# Fitting a nanobody to an LprI-like domain

A tryptophan, large and aromatic, sits next to an arginine in a helix of the target, the lysozyme inhibitor LprI-like N-terminal domain-containing protein from Rhodomicrobium. The binder is a nanobody. All structures and outcomes here come from models, and none has been checked by experiment.

Target: MRIFFAFFICMAASSHARAEEVRQPLDACLDKAMSTAATVDCIGRDFERNDAELNRIYKTLLEKNSSEDDAQEIRGRLIESQRAWLKFRDTNCNWRGSVMLGGTGEKVIVSGCVNQMTIDRVKELKAD

Starting nanobody: EVQLVESGGGLVQAGGSLRLSCVASGINIKDNGMAWYRQPPGNERDWVATIWGSGKYYADSVKGRFTVSRDNAKNTLYLQMNSLEPEDTATYYCWDINSLIWGQGTLVTVSS

A model of the two together, with the target as the first chain:
Amino acid sequence: MRIFFAFFICMAASSHARAEEVRQPLDACLDKAMSTAATVDCIGRDFERNDAELNRIYKTLLEKNSSEDDAQEIRGRLIESQRAWLKFRDTNCNWRGSVMLGGTGEKVIVSGCVNQMTIDRVKELKAD
Amino acid sequence: EVQLVESGGGLVQAGGSLRLSCVASGINIKDNGMAWYRQPPGNERDWVATIWGSGKYYADSVKGRFTVSRDNAKNTLYLQMNSLEPEDTATYYCWDINSLIWGQGTLVTVSS
């Protein structure tokens, strides 16, 4: 039975805005960006960090239960799931960026989408 | 259904400030990427600003003068526009990146 309700509320109240708005290397990079191209570069560097974390978690999951009788099947389903997710991420973000094809905002929307979906996937895979 | 309703446009003198609002229904903006676009008279829509997660991104022409933000409790996206120039004259649109829904727009006119 997992009961963590009452005691954490008191401690969380003093830092809700800070926890939700934790400033990260992306924000520091964006503060110095002087062009849309520099902005896209900032997002790309944040993506590299999140992609590396995603790959680390994915490798851990591939090794999980490697001694189980059904390990090959479980690993195969994970591999297929991750490959499908990567394809969906990239095509979905390209589609959403197409609202203004060739415009200056397109690259920001596409790269921001890819980065955010990767951040969310990291959270999803960690929740196990 | 998803709806976005912009407000706060109007006539302002160059150098002035204006705050645009976009009230959303049918979605939770805290989970979505949101953007501001503008369409100058006789021209195509141009990207202005995007907010997604903690990231805030701006077109070169508005960086340092405009600030995008949101109030999740009111499900409202904001665009604070400072140091307005005549070139900022446009109809401003709110856009939800996740649902691809546009608002109806609010007109901003900057006079010299």

Numbering is sequential along each chain rather than by an antibody scheme. Residues belong to the binder unless marked as the target's. Each variant is made from, and compared with, the incumbent, the best design so far.

## The CDR loops

What happens with W52L/W95R/N98W?

Prediction: Computed binding goes down, and the starting design stays. In CDR2, W52 lies against target C113 and Q116, whereas leucine meets only target G112. In CDR3, R95 gives up tryptophan's packing on target V99 and I109, and W98 rests on target R96 without the former backbone hydrogen bond. Lost nonpolar contact is a plausible cause, though no single change can be blamed.

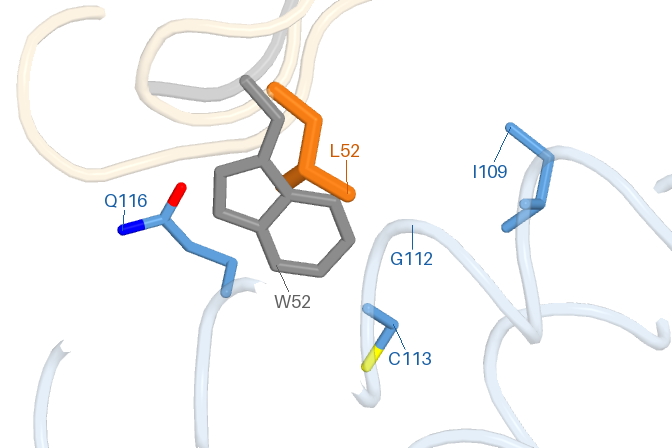
W52L near target G112, C113 and Q116, with the old side chain gray, the new one orange and target residues blue. Dashes in these pictures mark polar contacts in a single prediction; the description keeps to bonds found in a majority of the models.

How does N32H/S99N fare?

Prediction: Affinity is predicted to rise, making this the incumbent. The contacts do not explain why: position 32 in CDR1 has no lasting contact with the target in either form, and position 99 in CDR3 only grazes target R96.

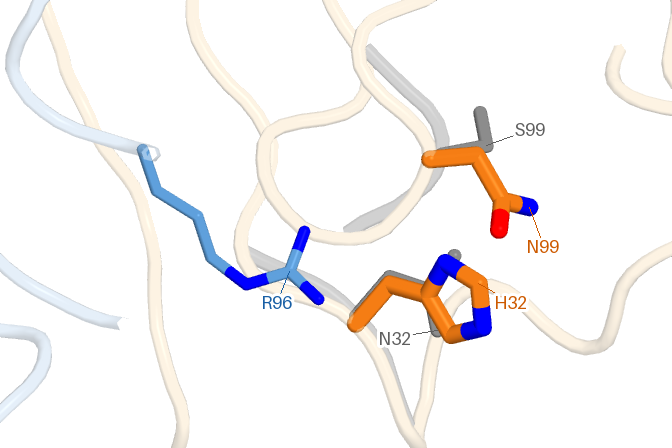
S99N and N32H, shown with target R96.

What follows from G55F/N99G?

Prediction: Computed binding goes up, and both changes are kept. G55 in CDR2 hardly reaches target L26, but phenylalanine packs against target Q24, L26 and D27. Position 99 still just brushes target R96, so the ring's added surface is the likelier, though unisolated, source of the gain.

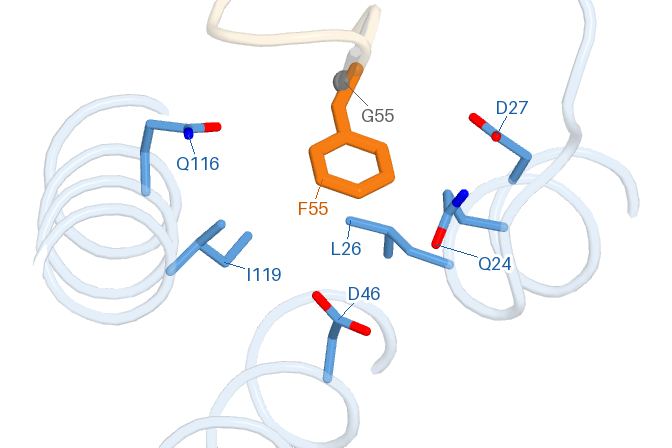
G55F near target Q24, L26 and D27.

## CDR2 and the CDR3 tip

What is the effect of F55L/Y57H/N98Y?

Prediction: Predicted affinity falls steeply, and the variant is dropped. It has no reliable pose, so only the old contacts are known: F55 against target Q24, L26 and D27, Y57 in CDR2 against target L30, I43 and V108, and a backbone hydrogen bond between N98 and target R96. Smaller side chains at 55 and 57 may cover that largely nonpolar surface poorly.

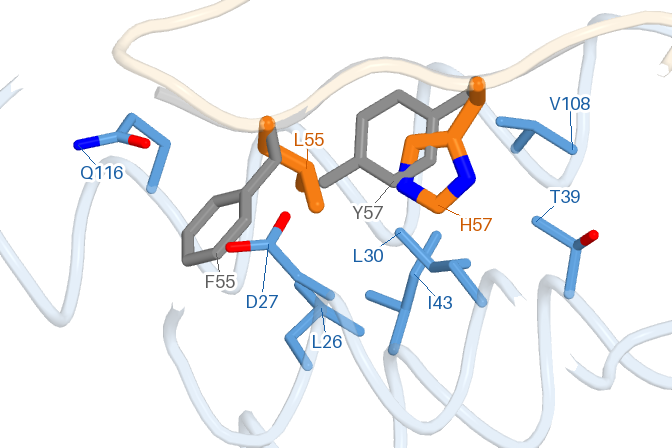
F55L and Y57H overlaid on the incumbent's pose, near target L26, L30, I43 and V108.

Where does Y57M/G99P lead?

Prediction: Computed binding goes far down, leaving the incumbent in place. The model cannot place this variant with confidence. Methionine is hydrophobic but may fit target L30, I43 and V108 differently from tyrosine, while proline could constrain the CDR3 backbone near target R96.

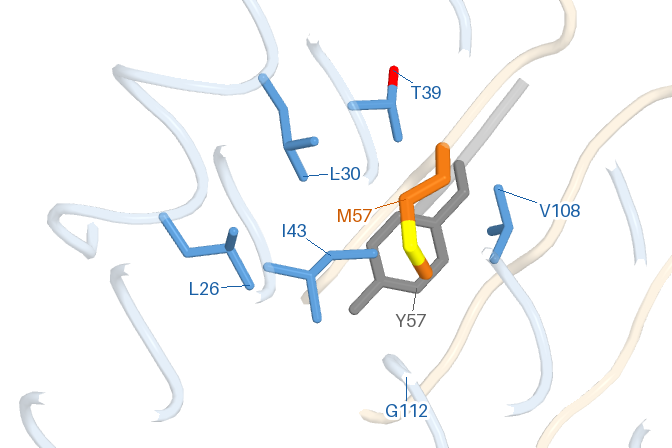
Y57M near target L30, I43 and V108.

What comes of S54D/L100G?

Prediction: Predicted affinity holds about level, so neither change is adopted. In CDR2, S54 skims target D27, while D54 forms a hydrogen bond with target Q24. In CDR3, glycine loses leucine's packing on target W95. The gain and loss may cancel, or both may be minor.

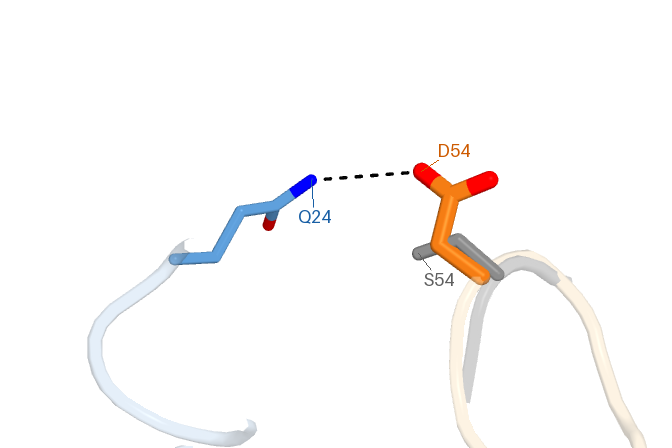
S54D beside target Q24.

How does G99K/L100I compare?

Prediction: Computed binding goes down, and the incumbent stands. Lysine, like glycine, makes only glancing contact with target R96. I100 keeps the packing on target W95 and adds target R96, but framework W102 loses target M100. That loss, or a positive charge near the target's arginine, could be responsible.

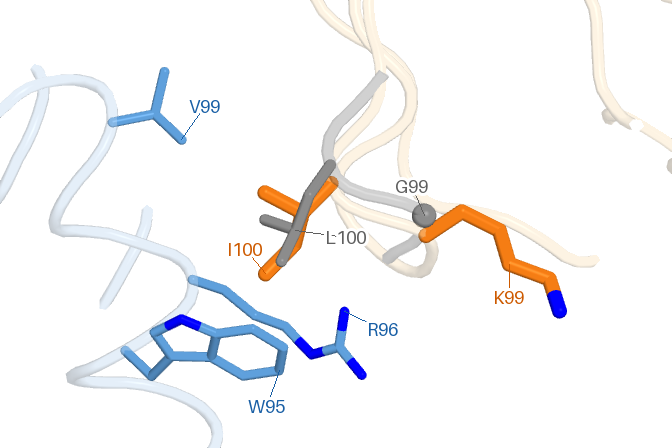
L100I and G99K with target W95, R96 and V99.

What does Y57F/N98A do?

Prediction: A large fall in predicted affinity rules it out. Phenylalanine retains the ring that lay on target L30, I43 and V108, and alanine retains a backbone that could bond to target R96. Yet no dependable pose emerges, and the old contacts do not explain so large an effect.

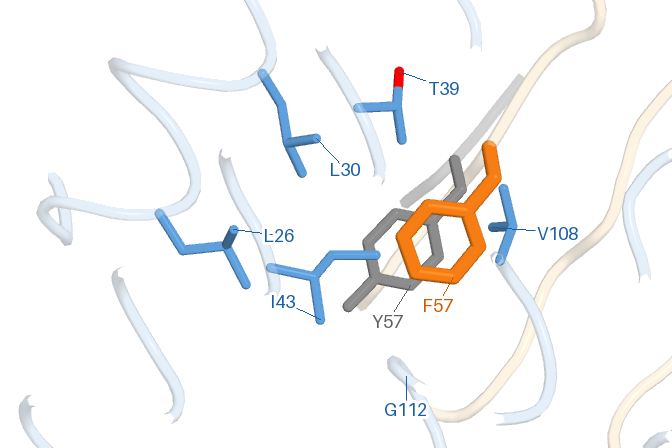
Y57F near target L30, I43 and V108.

What happens with Y57D/I97K?

Prediction: Computed binding goes down sharply, and the variant is set aside. Its pose is uncertain. Y57 had covered target L30, I43 and V108, while I97 in CDR3 packed on target R96 and I109 and bonded to that arginine through its backbone. Both changes bring charge to hydrophobic surfaces, where shedding water is probably costly.

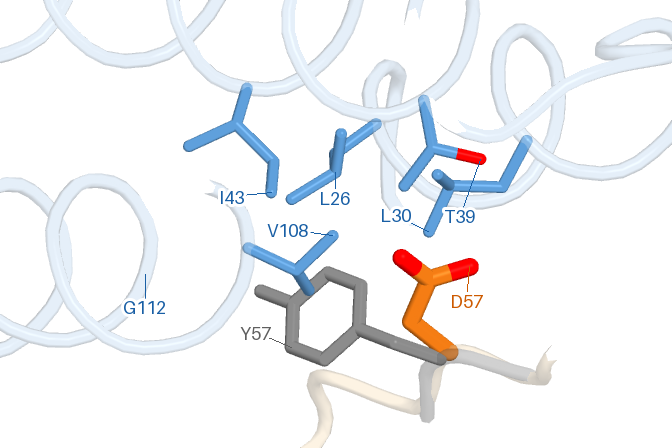
Y57D overlaid on the incumbent's pose, near target L30, I43 and V108.

How does G53F/L100I fare?

Prediction: Predicted affinity falls a long way, so the incumbent remains. No trustworthy pose is found. G53 in CDR2 lay at the edge of target Q116, where a ring might crowd the interface or distort the loop. Isoleucine, replacing the leucine on target W95, may also contribute.

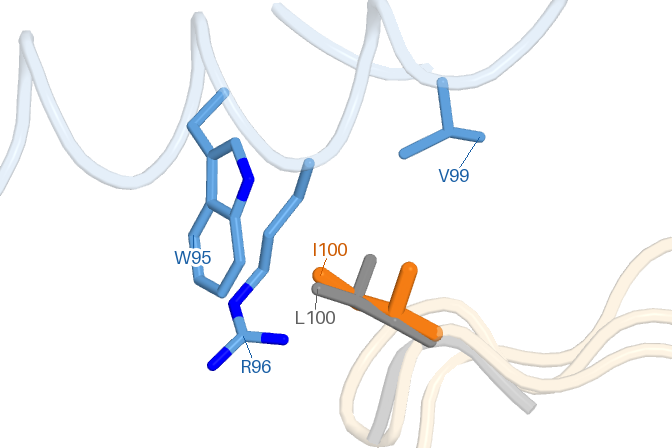
L100I near target W95, R96 and V99.

What follows from N98Q/L100F?

Prediction: Computed binding is essentially unchanged, and the changes are not kept. Q98 preserves the backbone hydrogen bond to target R96 and adds packing there. F100 extends leucine's contact with target W95 to target R96 and V99. Touching more of this helix does not necessarily help.

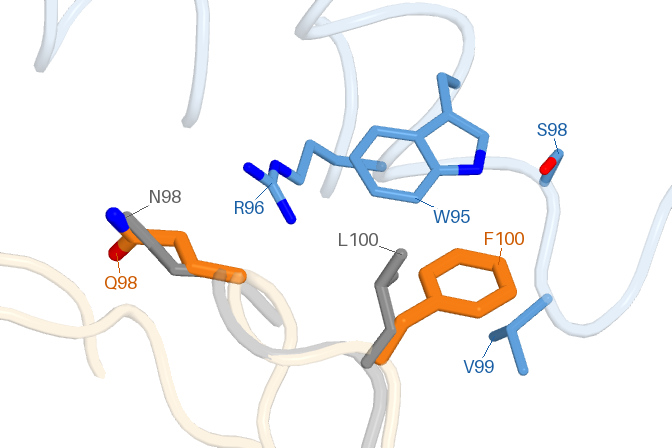
L100F and N98Q with target W95, R96, S98 and V99.

## The central face

What is the effect of T50M/W95L?

Prediction: Predicted affinity rises, and this becomes the incumbent. T50 in CDR2 scarcely reaches target I109, whereas the longer, nonpolar methionine packs on target V108 and I109. L95 keeps tryptophan's contact with target V99. Framework Y37 and W47 gain hydrogen bonds to target T104, although R45 leaves target M100, and backbone hydrogen bonds are lost between D60 and target T36 and between I97 and target R96. Together, the changes seem to seat the binder better.

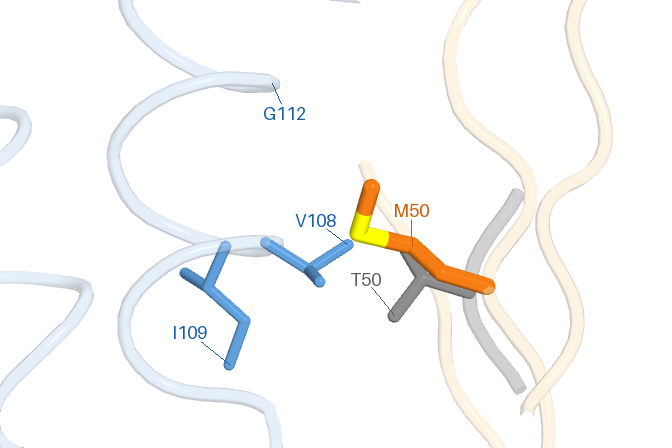
T50M near target V108, I109 and G112.

## The flanking loops

What comes of F55R/L100Y?

Prediction: Computed binding goes down, so both changes are discarded. R55 keeps target L26 and forms a salt bridge with target D46, but loses the ring's packing on target Q24 and D27. Y100 retains leucine's contacts with target W95, R96 and V99, adding hydrogen bonds to target S98 and the backbone of target V99. These polar links may not repay the cost of displacing water.

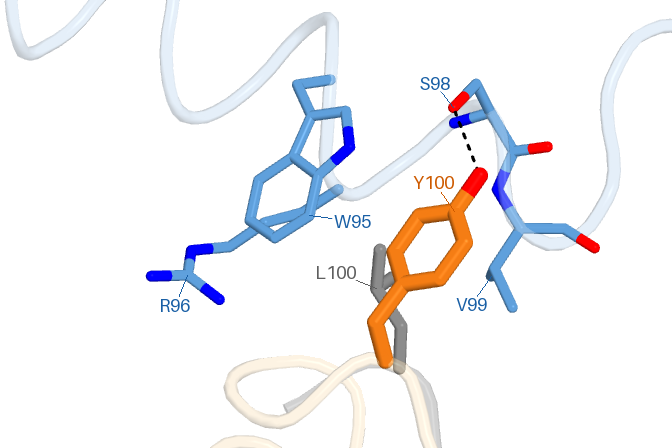
L100Y near target W95, R96, S98 and V99.

Where does G53T/F55S/Y57S lead?

Prediction: Predicted affinity falls heavily, and the incumbent holds. T53, like glycine, only skirts target Q116. S55 trades the ring's packing for a faint touch on target L26, and S57 keeps target L30 but loses target I43. W47 also comes away from target T104 and G105. Small polar side chains probably leave too much hydrophobic surface uncovered.

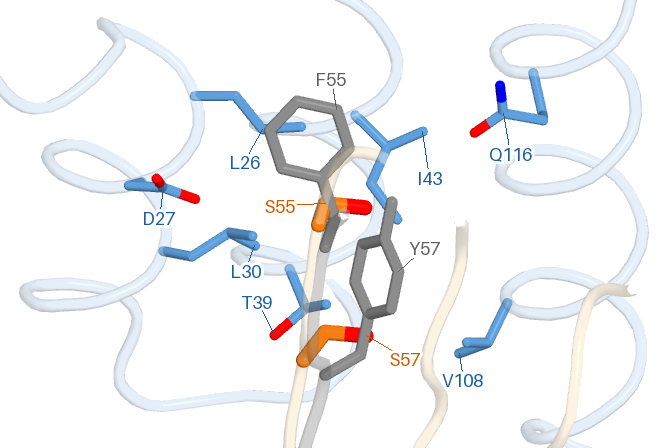
F55S and Y57S near target L26, D27, L30 and I43.

What does F55W/Y57V/I97T do?

Prediction: Computed binding goes up, and all three changes are carried forward. W55 leaves target Q24 and D27, packs on target L26, I43, G112 and N115, and makes a hydrogen bond to target Q116. V57 keeps target L30 and I43 and adds target T39, while T97 stays on target I109. Framework D46 and W47 gain hydrogen bonds to target T104 and T36, respectively, though W52 loses target C113. Every other variant changing Y57 fares far worse, so compact, nonpolar valine may work by making room for tryptophan.

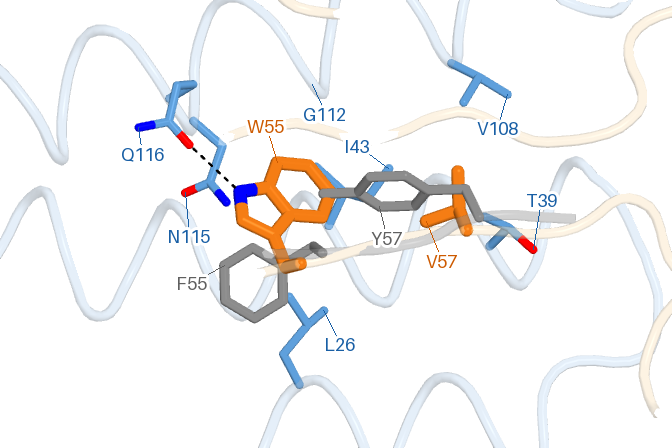
F55W and Y57V near target L26, T39, I43, N115 and Q116.

How does W52Q/L100I compare?

Prediction: Predicted affinity falls greatly, and the variant is not retained. W52 spans target V108, I109, G112 and Q116, but glutamine keeps only the glycine, and V57 slips off target I43. I100 matches leucine's contacts with target W95, R96 and V99. Losing the broad ring is the likelier cause, although isoleucine at 100 also appears only in variants that fare worse.

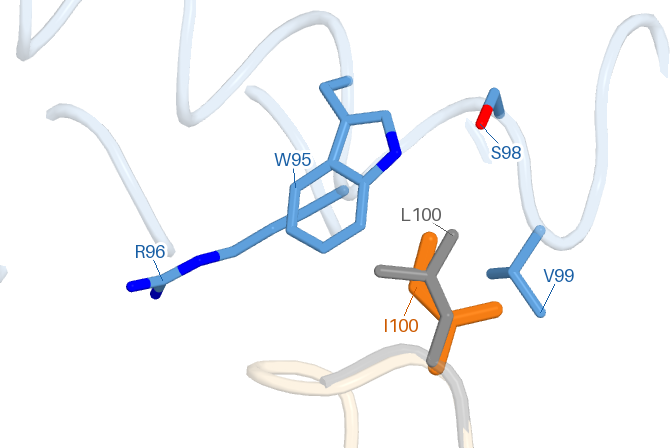
L100I with target W95, R96, S98 and V99.

## What the target wants

The best design carries N32H/T50M/G55W/Y57V/W95L/I97T/S99G. Its computed binding is far above that of the start, and its interface is modelled with confidence.

Final nanobody: EVQLVESGGGLVQAGGSLRLSCVASGINIKDHGMAWYRQPPGNERDWVAMIWGSWKVYADSVKGRFTVSRDNAKNTLYLQMNSLEPEDTATYYCLDTNGLIWGQGTLVTVSS

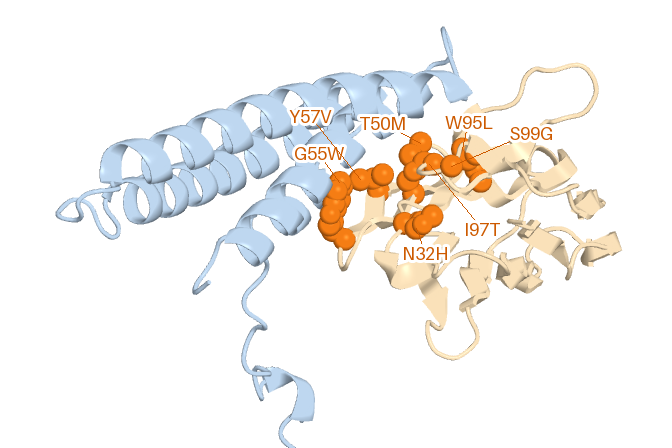
The final complex, with the target pale blue, the binder pale orange and side chains that differ from the start as orange spheres.

The predictions favor hydrophobic coverage by CDR2: methionine at 50 on target V108 and I109, tryptophan at 52 reaching from there to target Q116, and tryptophan at 55 with valine at 57 over target L26, L30, T39 and I43. In CDR3, leucine suits position 95 against target V99 and position 100 against target W95, although 100 tolerates glycine or phenylalanine in some combinations. T97 rests on target I109, and N98 bonds to target R96.

The framework supports these loops. Y37 and W102 cover target M100, W47 spans target T36 to V108, and D46 and K63 supply hydrogen bonds.

The predictions disfavor replacing W52 with smaller side chains, putting charge at 55, 57, 95, 97 or 99, enlarging G53, and using isoleucine at 100. These lessons come from combined changes, so they are inferences. Overall, the models favor well-fitted nonpolar packing, and extra polar contacts do not reliably raise predicted affinity.